A nanobody against a DUF768 domain-containing protein

The starting design was a nanobody that sat against a largely helical surface of a DUF768 domain-containing protein from the Rhizobium/Agrobacterium group. Every structure and binding outcome here was computed, not measured.

Target sequence: MTSIYDRPIDTTSDASLLDAFTEACAQHGISPDGDDGCDLATILNRAFDRGITSKDALIALVLNLVTE

Starting nanobody: QVQLVESGGGLVQAGGSLRLSCAASGRTLYFYNVGWFRRAPGKEREFVATIRWIRGSTFYTDSVKGRFTISRDHAKNTVSLQMNSLRPEDTAVYYCAAGLLSPGPIPEDEVDYWGQGTRVTVSA

This is the structural model for those sequences.
């Protein structure tokens, strides 16, 4: 599994992934280093690789995952 | 890592009911779909049902809608499949499966954790 923190930031889209992950963890009380944070990083990396690259779209995806 | 242990399989007559249970242990399932696949003799393993662990939303394959109900119990860390109005074609080994969230049924190759399977036999 590739950590978001290990991914090189060489485009605006890559920076948006890190920003979305960081903001989503803060918004939802998720420790970025814990099991939930690692799982979320995996989900977001998969979404990013599939073309969901904007910060707003990634944050909306997370909201859908955590809403009961 | 997550361990999944199924129970509740057995022999039942057509029209009868069984309840399968899947006990999960190891770590939090917060971002997981948990559910059931089955493999009938001579066939590929097929998706049956999933539930989002936290959200509780469910998805079923068409052939079981209205007959099977999936549920989860956060306190017991279990997922259950209530199978009613059973038919001989429901005969299969049923596998508990867990995968990180994706829409709809989990593709078999995206399942992260499998149980060992529990056999269900429905006699005519």
């Amino acid at each position: 599994m590739t950590s978001i923190y290990d991914r090189p930031i060489d485009t605006t889209s890559d920076a948006s992934l890190l920003d979305a992950f960081t903001e989503a963890c803060a918004q939802h009380g998720i420790s970025p280093d814990g099991d939930d944070g690692c799982d979320l990083a995996t989900i977001l990396n998969r979404a990013f690789d599939r073309g969901i690259t904007s910060k707003d779209a990634l944050i909306a995806l997370v909201l859908n995952l955590v809403t009961e | 890592q997550v361990q999944l242990v199924e129970s509740g399989g057995g022999l039942v007559q057509a029209g009868g009911s069984l309840r399968l249970s899947c006990a999960a242990s190891g770590r939090t399932l917060y971002f997981y779909n948990v559910g059931w696949f089955r493999r009938a003799p001579g066939k590929e393993r097929e998706f049956v049902a999933t539930i989002r662990w936290i959200r509780g939303s469910t998805f079923y394959t068409d052939s079981v809608k209205g007959r099977f109900t999936i549920s989860r119990d956060h306190a017991k860390n279990t997922v259950s499949l209530q199978m009613n109005s059973l038919r001989p074609e429901d005969t299969a080994v049923y596998y508990c499966a867990a995968g990180l969230l994706s829409p709809g049924p989990i593709p078999e190759d995206e399942v992260d954790y499998w149980g060992q399977g529990t056999r269900v036999t429905v006699s005519a």

Numbering runs sequentially along each chain and follows no antibody scheme. In the binder's CDR1, F31 lay among the target's hydrophobic I30, L40, I43, L65 and V66 and its acidic D36 and D39. Binder R27 formed salt bridges with target D35 and D39, T28 hydrogen-bonded to target D36, and Y30 and Y32 touched target V66 and D39, respectively. In CDR2, R52 and R55 hydrogen-bonded to target N64, and I54 met target E68. In CDR3, L100 rested on target D39, T42 and I43, L101 touched target L65, and E110 paired with target R50.

Each mutant was made from the template, meaning the best design so far.

Per the model, T28→H with L100→G probably impaired recognition of the target. The mutant could not be placed reliably, so its contacts were unknown. Glycine removed the side chain that had covered target T42 and I43, a plausible cost, though histidine may also have disrupted the bond to target D36.

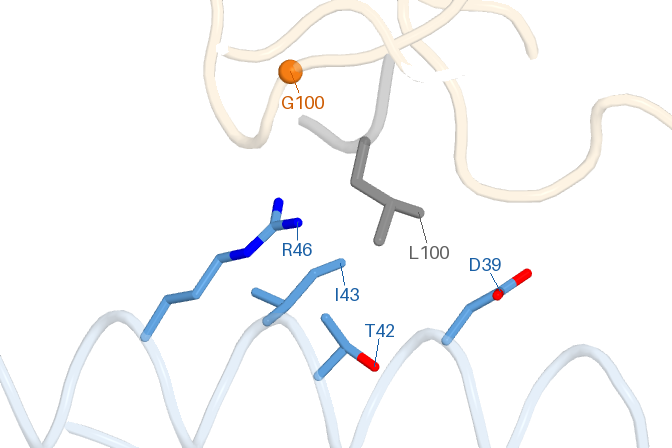
L100→G overlaid on the template's pose near target D39, T42 and I43, with the old side chain gray, the new residue orange and the target blue. Throughout, dashed lines are the polar contacts of just the one model drawn; the text counts only contacts that most of the models share.

Think of F31→W with L100→Y as a predicted downgrade to binding. No dependable pose emerged. Both edits enlarged side chains that had met target D39 and I43, so crowding was one possible cause.

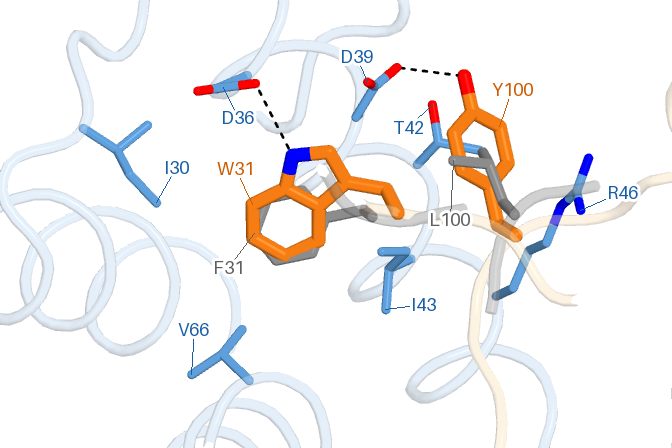
F31→W and L100→Y beside target D39, T42, I43 and V66.

Note that R27→G with Y30→H left predicted affinity about as it was. Glycine gave up the salt bridges to target D35 and D39, while histidine traded contact with target V66 for a hydrogen bond to target D36. Binder Y32 also gained a hydrogen bond to target D39. These gains may have offset the losses, and the template stayed unchanged.

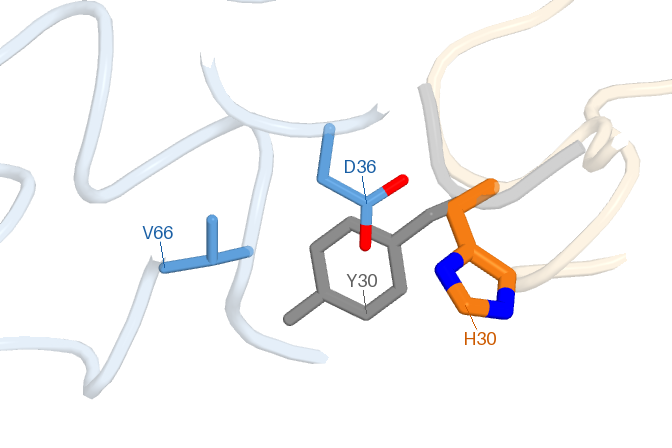
Y30→H with target D36 and V66.

In the model, L100→V with D112→F probably harmed recognition. The mutant's placement was uncertain. The shorter valine may have lacked leucine's reach toward target I43, while phenylalanine removed a negative charge that had just grazed target R46.

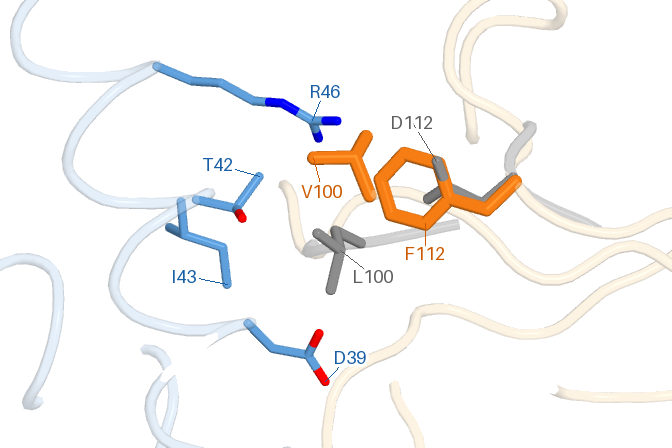
L100→V and D112→F overlaid on the template's pose near target T42, I43 and R46.

Y30→I with I54→S amounted to a computed downgrade. The original residues had touched target V66 and E68. Both replacements were smaller, but without a trustworthy pose, contacts could not explain the result.

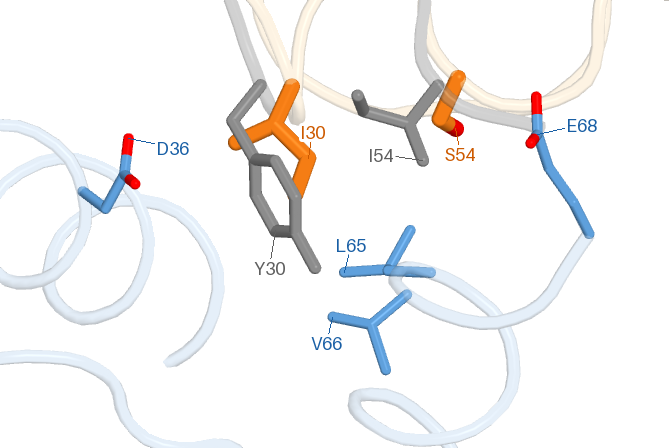
Y30→I and I54→S with target D36, V66 and E68.

T28→H with Y30→V weakened predicted affinity. The complex was again poorly defined. Histidine may have fitted less well than threonine's small hydroxyl at target D36, or valine may have fallen short of target V66.

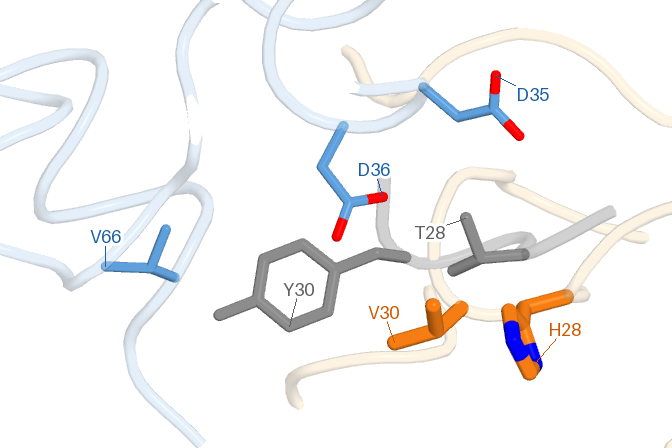
T28→H and Y30→V overlaid on the template's pose near target D35, D36 and V66.

By the model's account, F31→H with Y32→S probably impaired recognition. No clear binding mode was found. The more polar histidine likely suited target L40, I43 and V66 less well than phenylalanine, and serine removed the ring that had leaned on target D39.

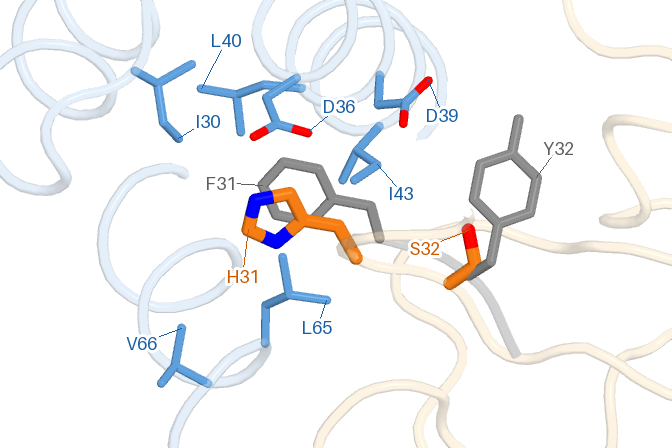
F31→H and Y32→S with target D39, L40, I43 and V66.

Regard Y32→R with L101→F as an expected downgrade to binding. Arginine could in principle have paired with target D39, but there was no credible pose to show it. Either its length or phenylalanine's bulk against target L65 may have been hard to accommodate.

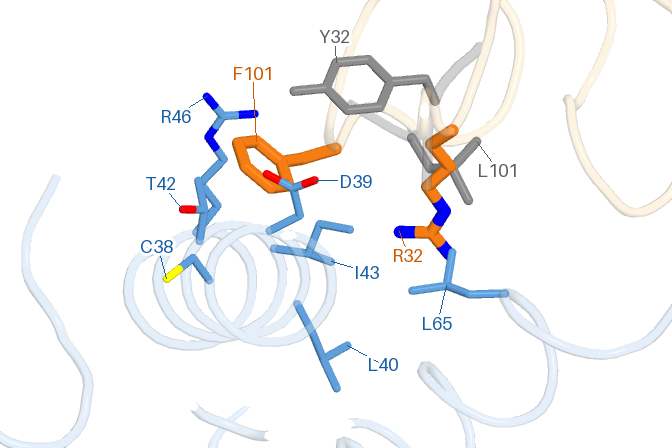
Y32→R and L101→F overlaid on the template's pose near target D39, I43 and L65.

Y30→R with F31→K lowered computed affinity. The new contacts could not be established. Lysine put a charge where phenylalanine had faced the target's hydrophobic patch, and burying a charge is usually costly.

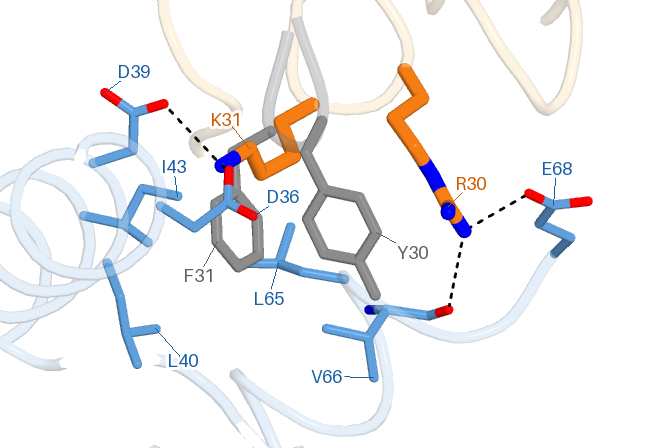
Y30→R and F31→K with target D36, L40, I43 and V66.

Per the model, R27→S with L100→S probably hurt recognition. This mutant had no reliable placement either. Losing R27 had been tolerated alongside Y30→H, so suspicion fell more on the loss of leucine's nonpolar contact with target T42 and I43.

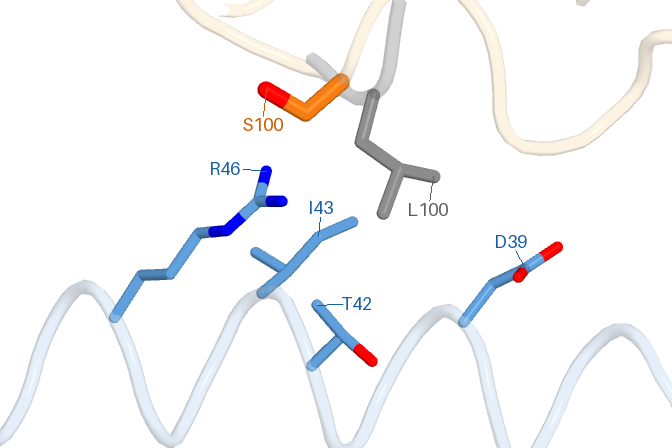
L100→S overlaid on the template's pose near target D39, T42 and I43.

Think of F31→I with L100→Q as a modelled downgrade. Its geometry remained uncertain. Isoleucine lacked the broad ring and glutamine brought a polar amide, so either could have spoiled the packing around target I43.

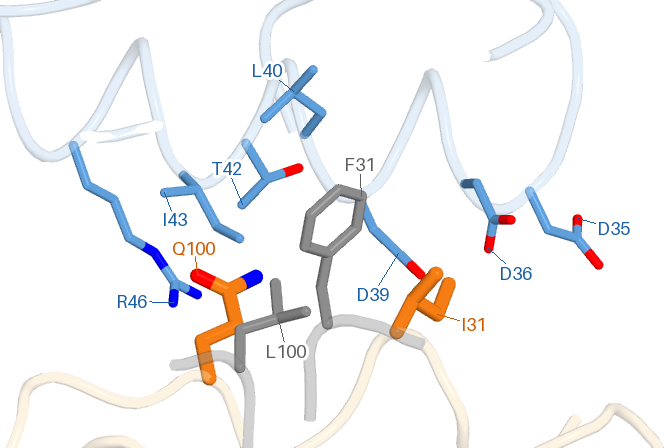
F31→I and L100→Q overlaid on the template's pose near target D39, L40 and I43.

Note that I54→A with R55→S greatly improved predicted affinity. Position 54 shifted from target E68 to V66, and position 55 exchanged hydrogen bonds to target N64 for contact with target T67 and E68. The gain came even though binder R52 also let go of target N64, and F31 of target L65. Smaller side chains may have let CDR2 settle against the target's C-terminal end, though neither edit was tested alone. This mutant became the template.

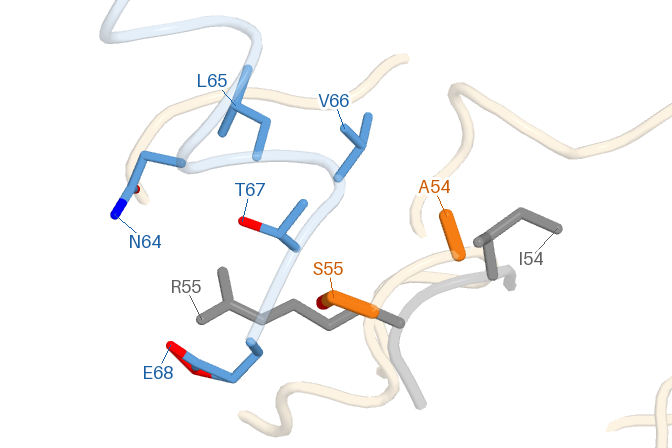
I54→A and R55→S with target N64, V66, T67 and E68.

According to the model, F31→M with S55→Y probably impaired recognition. Methionine kept the hydrophobic neighbors but lost target D36. Tyrosine hydrogen-bonded to the backbone of target V66, yet binder Y30 and A54 both lost that residue, perhaps displaced by the large ring.

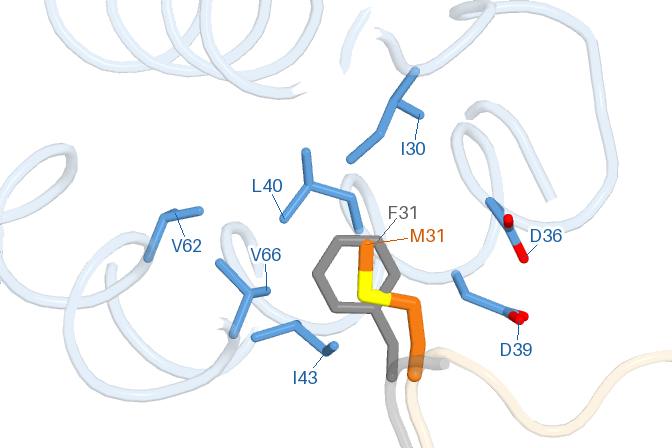
F31→M among target I30, L40, I43 and V66.

Treat Y30→R with S102→T as neutral for predicted binding. Arginine left target V66 for a salt bridge with target D36, and position 102 lost a faint contact with target L65. Binder F31 regained target L65 but slipped off target D39 and L40, and A54 lost target V66. The new charge pair may only have balanced the lost packing, and neither edit was kept.

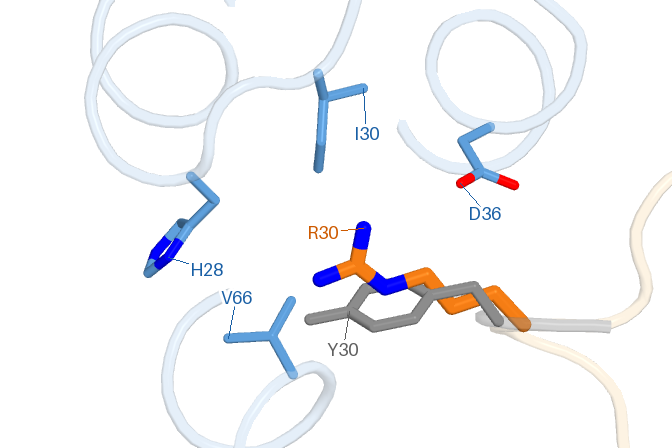
Y30→R with target H28, I30, D36 and V66.

T28→K with S55→K weakened expected affinity. Binder K28 lost the hydrogen bond to target D36 and only brushed the nearby aspartates, so opposite charge did not guarantee a salt bridge. Binder K55 left target T67 and E68 to bond with N64, much as the original arginine had.

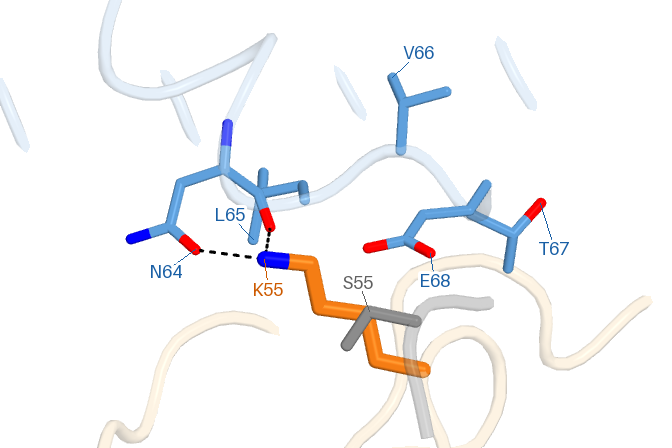
S55→K with target N64, T67 and E68.

In the model, Y30→R with S57→T probably reduced recognition. Arginine again paired with target D36 and also bonded to the backbone of target H28. Serine's hydrogen bond to target E68 gave way to one from threonine to that residue's backbone, while binder A54 and S55 lost target V66 and T67, respectively. Since Y30→R had appeared in a neutral mutant, the further disturbance of CDR2 was a plausible cause.

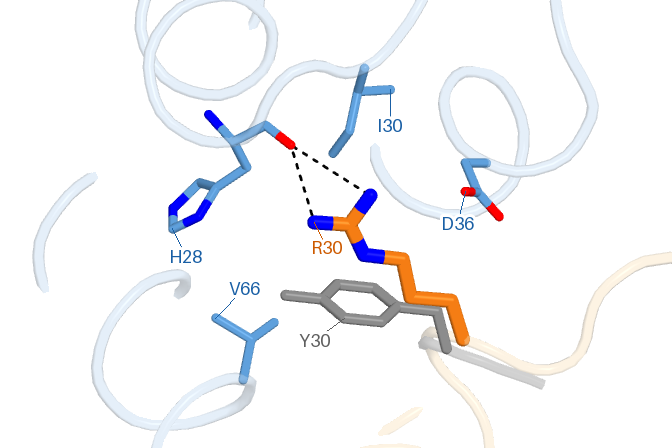
Y30→R beside target H28, I30, D36 and V66.

Think of T28→S with P107→T as a predicted upgrade to binding. Serine kept the hydrogen bond to target D36, and position 107 had no lasting target contact before or after. Binder P103, however, newly met target L61. Replacing a proline may have let CDR3 adjust, but the two edits could not be credited separately. Both were kept.

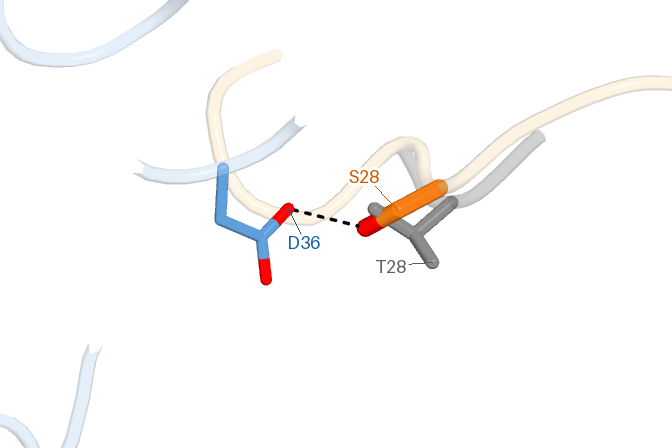
T28→S with target D36.

That mutant was the best design overall, carrying T28→S, I54→A, R55→S and P107→T. It was predicted to bind far better than the start, with moderate confidence in its interface.

Final nanobody: QVQLVESGGGLVQAGGSLRLSCAASGRSLYFYNVGWFRRAPGKEREFVATIRWASGSTFYTDSVKGRFTISRDHAKNTVSLQMNSLRPEDTAVYYCAAGLLSPGPITEDEVDYWGQGTRVTVSA

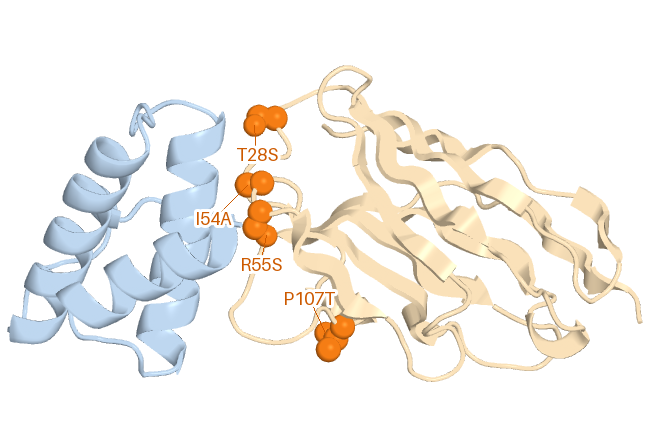
The final complex, with the target pale blue, the binder pale orange and side chains that differ from the start as orange spheres.

The predictions favored a hydrophobic center, with binder F31 against target I30, L40, I43 and V66, and binder L100 over target T42 and I43. Every mutant that changed either fared worse, whether the replacement was larger, smaller or more polar, although each carried a second edit. Nonpolar L101 and P103 extended the binder's contact to target L65 and L61.

Around that center, the predictions favored a small hydroxyl side chain at binder position 28 for target D36, and small residues together at 54 and 55 for target V66 and T67. Binder R27 and E110 supplied salt bridges to target D39 and R50, though R27 appeared replaceable. The choices to avoid, on this paired evidence, were long or bulky side chains at 28 and 55, and new polar bonds bought at the expense of existing packing.